Design review of a minibinder against ZapA

A phenylalanine on an exposed strand marked the site on cell division protein ZapA from Thermodesulfobacteriales. It lay where a strand edge, open to backbone pairing, met a hydrophobic groove lined by helices. All structures and binding effects described here were computed with a model, and none was measured.

Target sequence: MSERLIEFEFAGNRFTFRAELPEEEIEEILAYLEDRKRRIKNRRQLSPLKQAVVLLLEITAELVRLRREHRLLSEKIGREAVRLSETIERELKCLGCA

Starting binder, 86 residues: SDITLDVSLTGPNAILQILAAIVMAVAEQNAGDSKNGNDDDDDRELAELARKLAAAFERNPDEAAEEFADLADDFDFLDDDDDDDD

Modelled complex:
């Protein structure tokens, strides 16, 4: 069980977290956090606390949006699978009639 | 400064847990650095909100995310010139 360290700099502080995650996943998390941090810094002169809250809330909103989209896509795939099954059953039944 | 957080990060909520811990740490840093004479109500309300958010996400990130996702719209105050009617 390898524990890895995640280091992330924010507001003049270097944060270190202990994580049991694959290194590839850690790299993705850090890349995402750095991109979002950069976007907030480029917008307005926000206080460090406001930046932190904005970062949390923006990522939360995106996560919820992505979860909803994934749910809708999963439901659509399920409906298409049912339609395909029904089509196959109809064609097999027709072959029996012919 | 160096801040080490003892958080067991697993699964898809790791990013929210990281952010919640950062928000809490910055809020505590702000309270200690608040230069006594300045009691700006906006700063105090923000610090209180930040602590509530961080605690909620730390406790249950899935429930906190659903509860507070709409709050991001209220924080669309990044638009400074939108406040001219009061």
């Amino acid at each position: 069980m390898s524990e890895r360290l995640i280091e992330f700099e924010f507001a003049g502080n270097r944060f270190t977290f202990r994580a049991e995650l694959p290194e590839e996943e850690i790299e993705e998390i850090l890349a995402y956090l750095e991109d979002r941090k950069r976007r907030i810094k480029n917008r307005r002169q926000l206080s460090p606390l406001k930046q932190a809250v904005v970062l949390l809330l923006e990522i939360t909103a995106e996560l919820v949006r992505l979860r909803r989209e994934h749910r809708l896509l999963s439901e659509k795939i399920g409906r298409e699978a049912v339609r395909l099954s029904e089509t196959i059953e109809r064609e097999l039944k027709c072959l029996g009639c012919a | 400064s160096d801040i080490t957080l003892d958080v067991s990060l697993t699964g898809p909520n790791a990013i929210l847990q990281i952010l919640a811990a950062i928000v809490m740490a910055v809020a505590e840093q702000n309270a200690g650095d608040s230069k006594n004479g300045n009691d700006d109500d906006d700063d105090r309300e923000l610090a209180e909100l930040a602590r509530k958010l961080a605690a909620a996400f730390e406790r249950n990130p899935d429930e906190a995310a659903e509860e507070f996702a709409d709050l991001a719209d209220d924080f669309d105050f990044l638009d400074d010139d939108d406040d001219d009617d009061d």

The binder's opening strand paired with the target's, while its Leu5, Leu9 and Ile18 gathered around that phenylalanine, target Phe17. Binder helix 1 ran along the groove, and helices 2 and 3 covered the target surface from Leu49 to Arg67. Each variant carried several binder substitutions and was compared with the reference, meaning the best design up to that point.

On the first prediction, S8V, N30Q, D39G and F77W together made binding stronger. In the loop after the binder's strand, Ser8 had only grazed target Arg18, whereas Val8 lay against Arg18, Ala19 and Glu20. Binder Trp77 reached target Lys50, where phenylalanine had found no lasting partner. Binder residue 30 stayed on target Leu49, and residue 39 remained out of contact. Added nonpolar packing was a plausible cause, though no substitution was isolated. All four were carried forward.

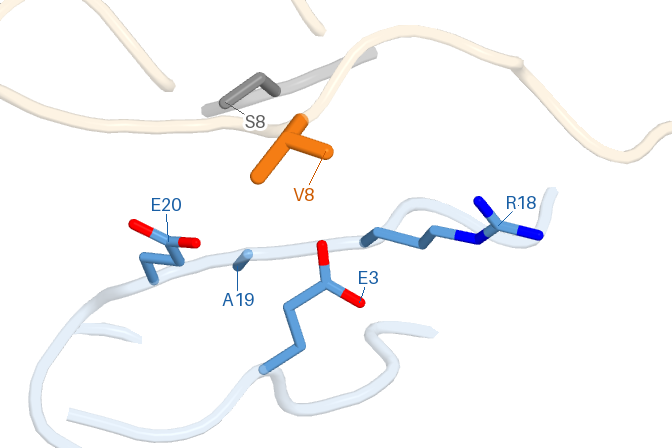
S8V is shown with target Arg18, Ala19 and Glu20, with the old side chain gray, the new one orange and target residues blue. Throughout, dashed lines are the polar contacts of just the one model drawn; the text counts only contacts that most of the models share.

For L5V with A69L, the predicted consequence for complex formation was a gain. Binder Val5 kept leucine's backbone hydrogen bond to target Thr16 and its contact with Phe17. In helix 3, Leu69 gave up alanine's contact with target Val64, but neighbouring Phe68 now met target Thr60, Ala61 and Val64. The benefit may therefore have been indirect, through a reseated helix. This variant became the reference.

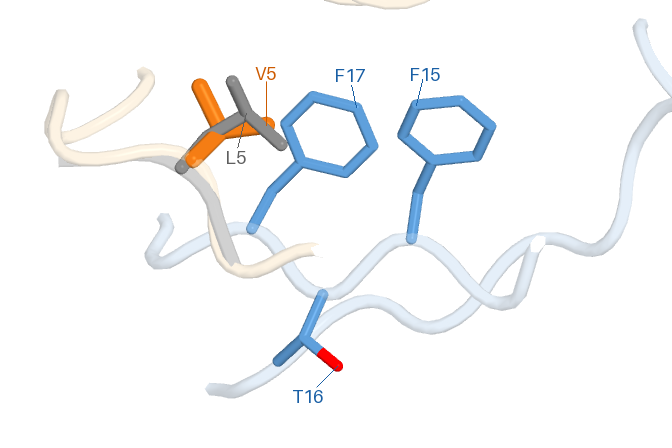
L5V is shown beside target Phe15, Thr16 and Phe17.

With G11M and I22H, the binder's modelled hold on the target was far looser. In helix 1, Ile22 had nestled among target Phe8, Phe10 and Phe15; histidine lost Phe8 and picked up Ala52. Burying a polar ring in that aromatic cluster probably cost more than binder loop residue Met11 recovered against target Leu21. Neither substitution was kept.

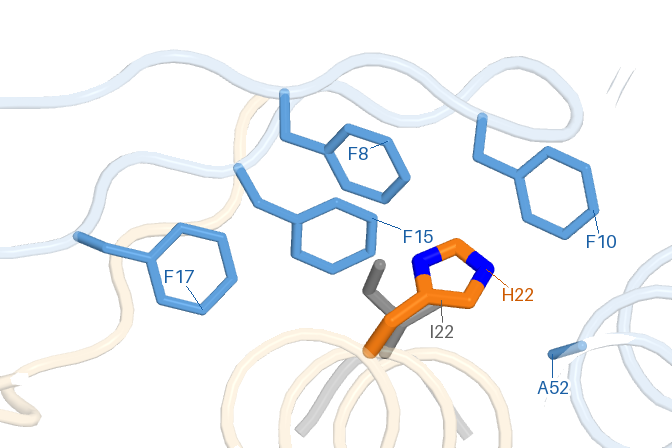
I22H is shown among target Phe8, Phe10, Phe15, Phe17 and Ala52.

L9K and Q29D were predicted to make binding much weaker. Binder Leu9 had covered target Phe17 and Ala19 and formed backbone hydrogen bonds with Arg18 and Glu20. Lysine kept none of this, and adjacent binder Val8 lost its packing too, suggesting that the loop needed a hydrophobic anchor. In helix 1, Asp29 also lost glutamine's hydrogen bond to target Asn13.

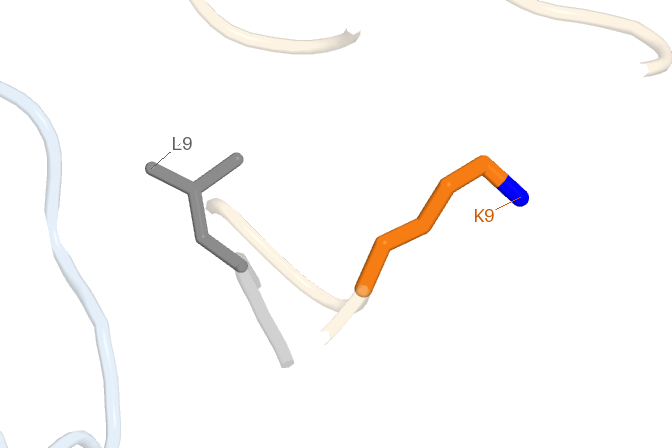
L9K is shown with the old binder laid onto the new pose and no target residue close enough to draw.

The computed consequence of I18L and A47G was a loss in complex formation. Binder Leu18 touched target Phe17 and Leu33 just as isoleucine had, and residue 47 still only brushed target Leu49, so their own contacts did not explain it. Binder Leu53 did leave target Leu56 and Leu57, perhaps because glycine loosened helix 2.

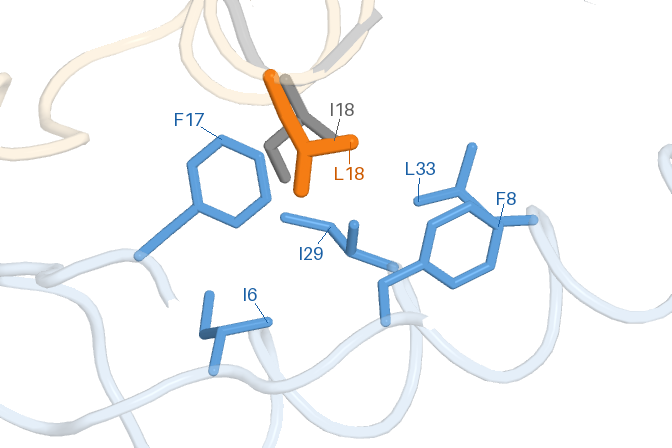
I18L is shown with target Ile6, Phe8, Phe17, Ile29 and Leu33.

The pair L19R and A47G left the predicted hold far looser, and the binder could not be placed reliably. Leu19 in helix 1 had been enclosed by target Leu33, Leu55, Leu56 and Ile59, none of which could balance a charge. Since A47G had also appeared in the preceding, milder loss, arginine was the likelier cause.

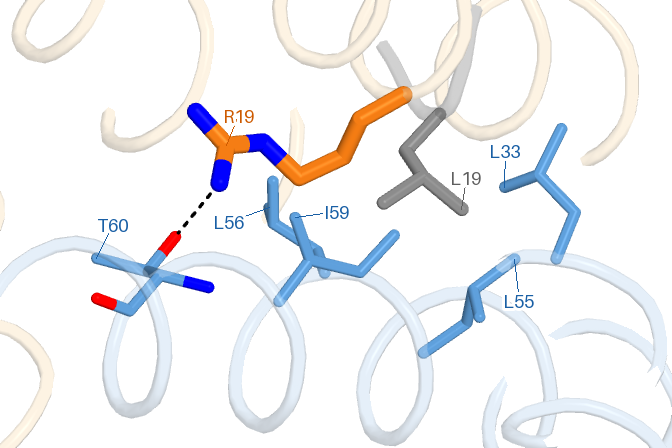
L19R is shown with target Leu33, Leu55, Leu56, Ile59 and Thr60.

In the model, I3F and T10G made binding weaker. Phe3 on the binder's strand preserved the backbone pairing and the packing against target Asn13 and Phe15, while loop residue Gly10 lost threonine's contact with target Glu20. Binder Ser1 also lost a backbone bond to target Gly12, and binder Val5 left target Phe17, suggesting a shift along the segment.

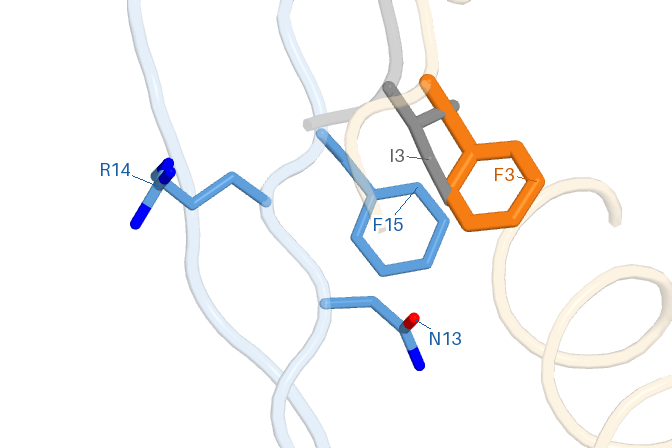
I3F is shown beside target Asn13, Arg14 and Phe15.

For N13W with F68L, the predicted result was a large loss in complex formation. Binder loop residue 13 traded a hydrogen bond to target Arg67 for packing against Leu63 and Arg67. Binder residue 68 moved from target Ala61 and Val64 toward Leu56 and Leu57, which binder Leu53 no longer reached. The new contacts seemed to come at the expense of existing ones.

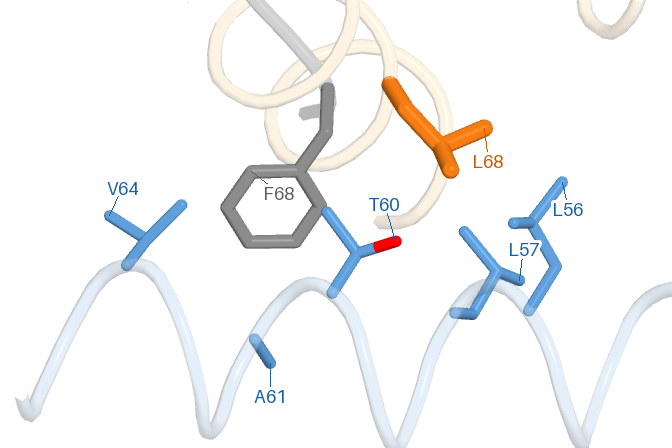
F68L is shown with target Leu56, Leu57, Thr60, Ala61 and Val64.

Under L16M, A21V, A65L and L78F, the modelled grip was much looser. In helix 1, Met16 retained target Thr60 and Leu63, and Val21 retained target Phe17. Binder Leu65 and Phe78 made fuller contact with the target helix than their predecessors. Yet binder Ile15 lost target Tyr32 and Leu33, so the added bulk may have disturbed the seating of helix 1.

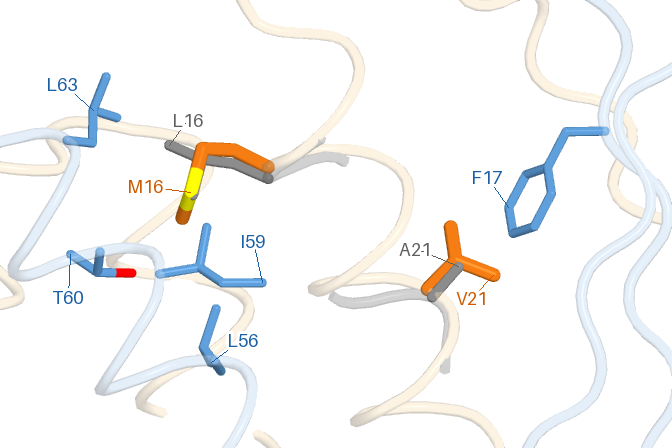
L16M and A21V are shown with target Phe17, Leu56, Ile59, Thr60 and Leu63.

D2W, I3L, L16D and Q30W made predicted binding far weaker. On the binder's strand, Trp2 forfeited the salt bridge to target Arg14, and Leu3 lost backbone bonding to target Thr16. Binder Asp16 left target Thr60 and Leu63 for a salt bridge with Arg67, probably a poor exchange for hydrophobic burial. Binder Trp30 stayed against target Leu49.

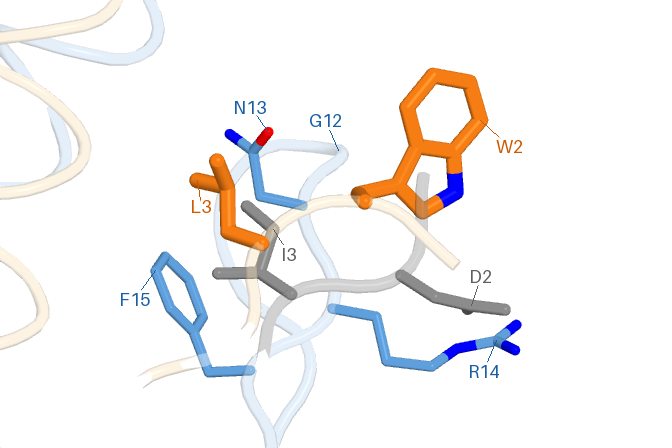
I3L and D2W are shown with target Gly12, Asn13, Arg14 and Phe15.

The expected effect of D2N, T10K, A20G and D83A on complex formation was a loss. Removing the two binder aspartates removed salt bridges to target Arg14 and Arg43. Binder Lys10 still rested on target Glu20 without forming a salt bridge, and Gly20 lost a faint contact with target Leu56. Poorer charge pairing and a more flexible helix 1 could both have contributed.

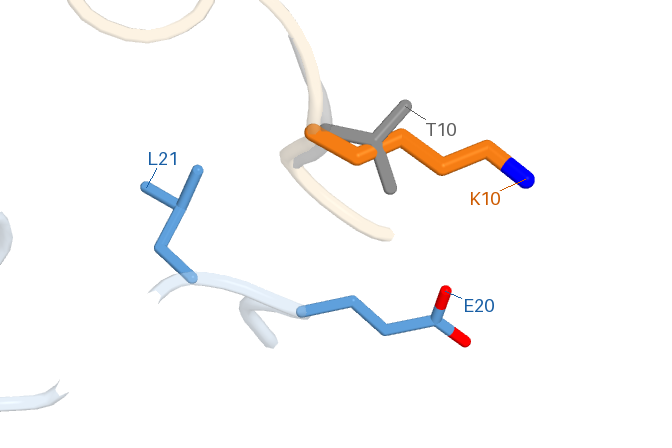
T10K is shown beside target Glu20 and Leu21.

With V5M, I18Y, Q29S and D62W, the computed hold was far looser, and no dependable arrangement of the complex emerged. In the reference, binder Val5 and Ile18 had flanked target Phe17, Gln29 had hydrogen-bonded to target Asn13, and Asp62 had paired with target Arg67. Crowding around the phenylalanine and loss of the polar links were both possible, but could not be separated.

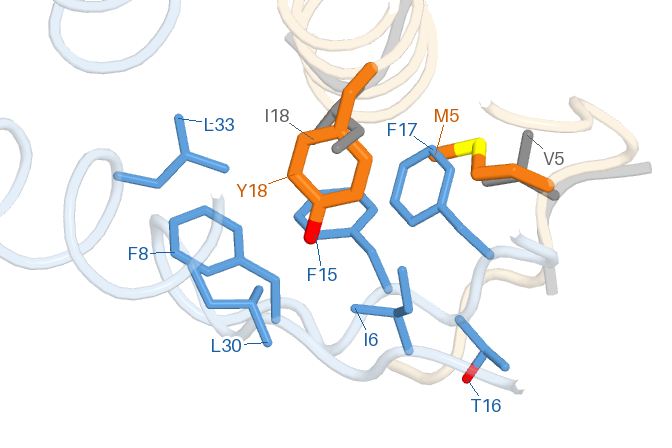
I18Y and V5M are shown with target Phe8, Phe15, Thr16, Phe17 and Leu33.

According to the prediction, I3Q, T4D, I18V and L46M weakened binding. Binder Gln3 kept its strand pairing but lost target Asn13, and the shorter Val18 no longer reached target Leu33. Binder Asp4 remained marginal, while Met46 in helix 2 added target Val53. Binder Ile15 also left target Tyr32 and Leu33, suggesting that this wall of the groove was poorly covered.

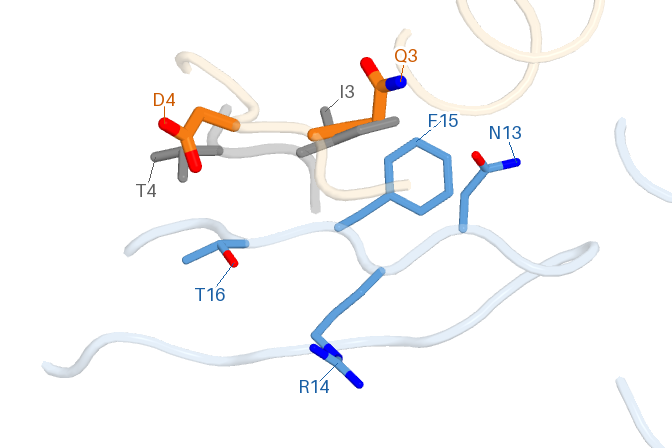
I3Q and T4D are shown along target Asn13, Arg14, Phe15 and Thr16.

For L16F and L78E, the modelled consequence was a large loss in complex formation. Binder Phe16 met the same target Thr60 and Leu63 as leucine, and Glu78 in helix 4 gave up only glancing contacts, so the direct changes explained little. Binder Pro12 lost its backbone bond to target Arg67 and Phe68 left target Ala61, possibly because the ring crowded its neighbours.

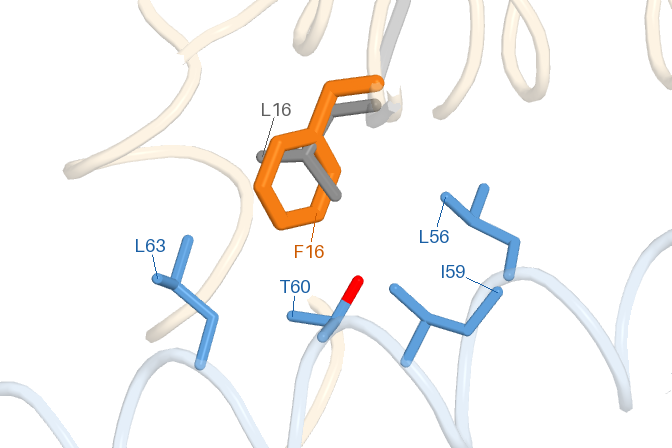
L16F is shown with target Leu56, Ile59, Thr60 and Leu63.

T4Y, V7D, I15W and A25V left the predicted grip much looser. At the start of helix 1, Ile15 had touched target Ile29, Tyr32, Leu33 and Ile59. Tryptophan lost Leu33 and Ile59, as though too large to sit as deeply. Binder Tyr4 gained packing on target Thr16, and residues 7 and 25 kept their partners, but the salt bridge from binder Asp2 to target Arg14 disappeared.

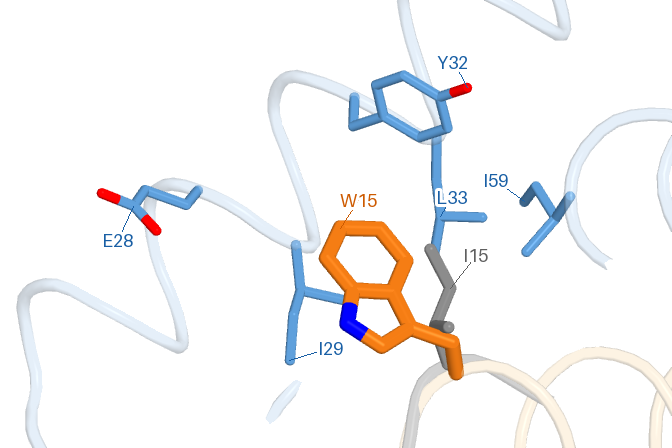
I15W is shown with target Glu28, Ile29, Tyr32, Leu33 and Ile59.

A20M and D81N were computed to make binding far weaker. Binder Met20 pressed against target Leu56, which alanine had only skimmed, while Asn81 in the acidic tail lost aspartate's salt bridge to target Arg44. Helix 2 also lost contacts with target Leu49 and Leu57. Methionine may have acted as a wedge, though the missing charge could also have mattered.

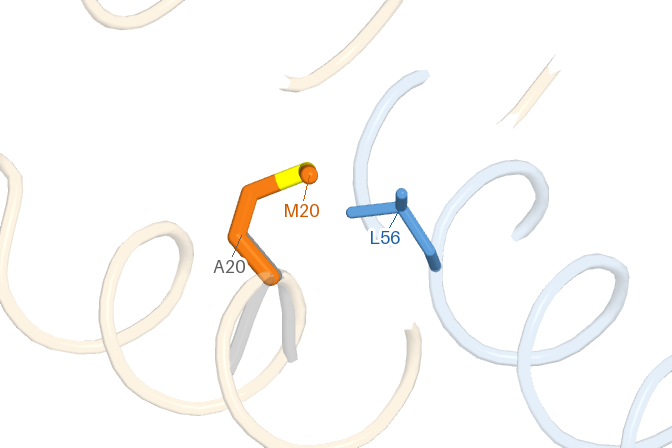
A20M is shown beside target Leu56.

The predicted consequence of V5T, I18T, I22M and D83S for the complex was a large loss. Binder Thr5 kept its backbone bond but left target Phe17, and Thr18 lost target Leu33. Binder Met22 still met the same phenylalanines as isoleucine, while Ser83 gave up the salt bridge to target Arg43. Hydroxyl groups probably suited the groove poorly, although their share of the loss was unknown.

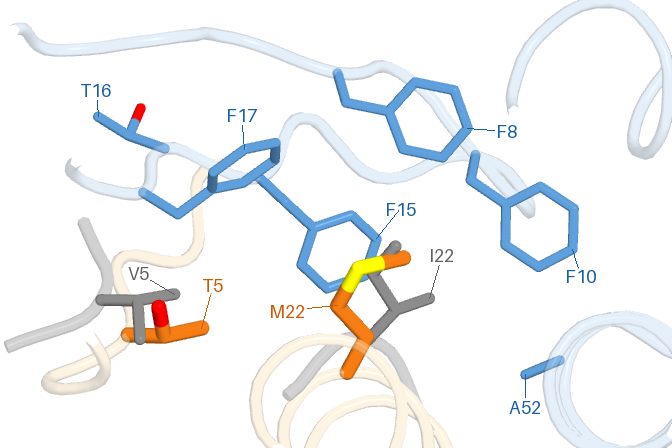
I22M and V5T are shown with target Phe8, Phe10, Phe15, Thr16 and Phe17.

With N13S, V23K, F68H and L78N, the modelled hold was far looser, and the binder's position was uncertain. Val23 in helix 1 had fitted against target Ala52, Val53 and Leu56, an unlikely home for a long, charged side chain. The other substitutions shortened a hydrogen-bonding partner of target Arg67 and made two hydrophobic positions polar, so lysine could not be blamed alone.

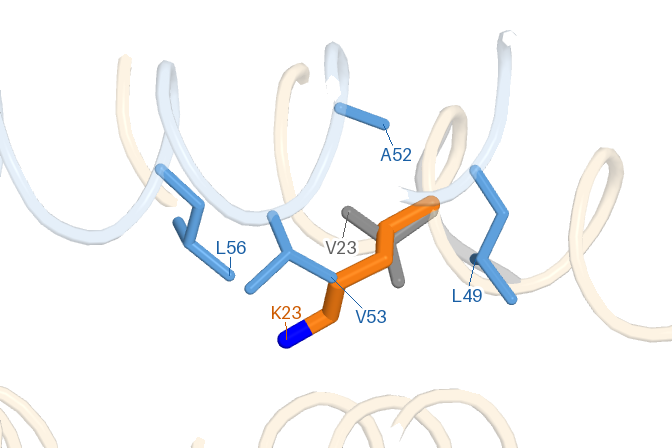
V23K is shown with target Leu49, Ala52, Val53 and Leu56.

The best design overall was the second variant, which carried L5V, S8V, N30Q, D39G, A69L and F77W. Its predicted binding was far better than that of the start, and its interface was modelled with confidence.

Final binder: SDITVDVVLTGPNAILQILAAIVMAVAEQQAGDSKNGNGDDDDRELAELARKLAAAFERNPDEAAEEFLDLADDFDWLDDDDDDDD

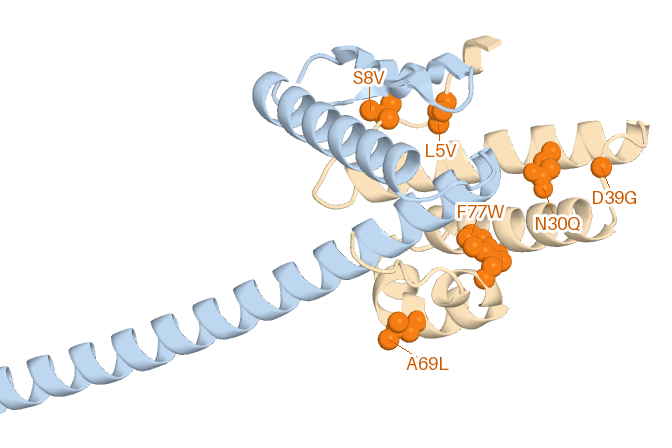
The whole final complex is shown with the target pale blue, the binder pale orange and the side chains that differ from the start as orange spheres.

The predictions favored a closely fitted aliphatic face on binder helix 1: Ile15, Ile18 and Leu19 around target Leu33, Leu16 against target Thr60 and Leu63, Ile22 in the target's phenylalanine cluster, and Val23 beside target Leu56, with a small alanine at position 20. Along the target's strand, they favored backbone pairing supported by binder Ile3, Val5, Val8 and Leu9. The binder's aromatic Phe68 and Trp77 covered the target helix. At the rim, binder aspartates 2, 62, 81 and 83 met target Arg14, Arg67, Arg44 and Arg43 respectively, while binder Asn13 and Gln29 supplied hydrogen bonds.

Because substitutions always came in groups, these preferences remained inferences. Taken together, the predictions argued against charged or polar side chains in the groove, extra bulk on the buried face of helix 1, glycine within the helices, and removal of acids that faced target arginines. New contacts were favored only in variants that left the helix 1 core largely intact and the strand pairing in place.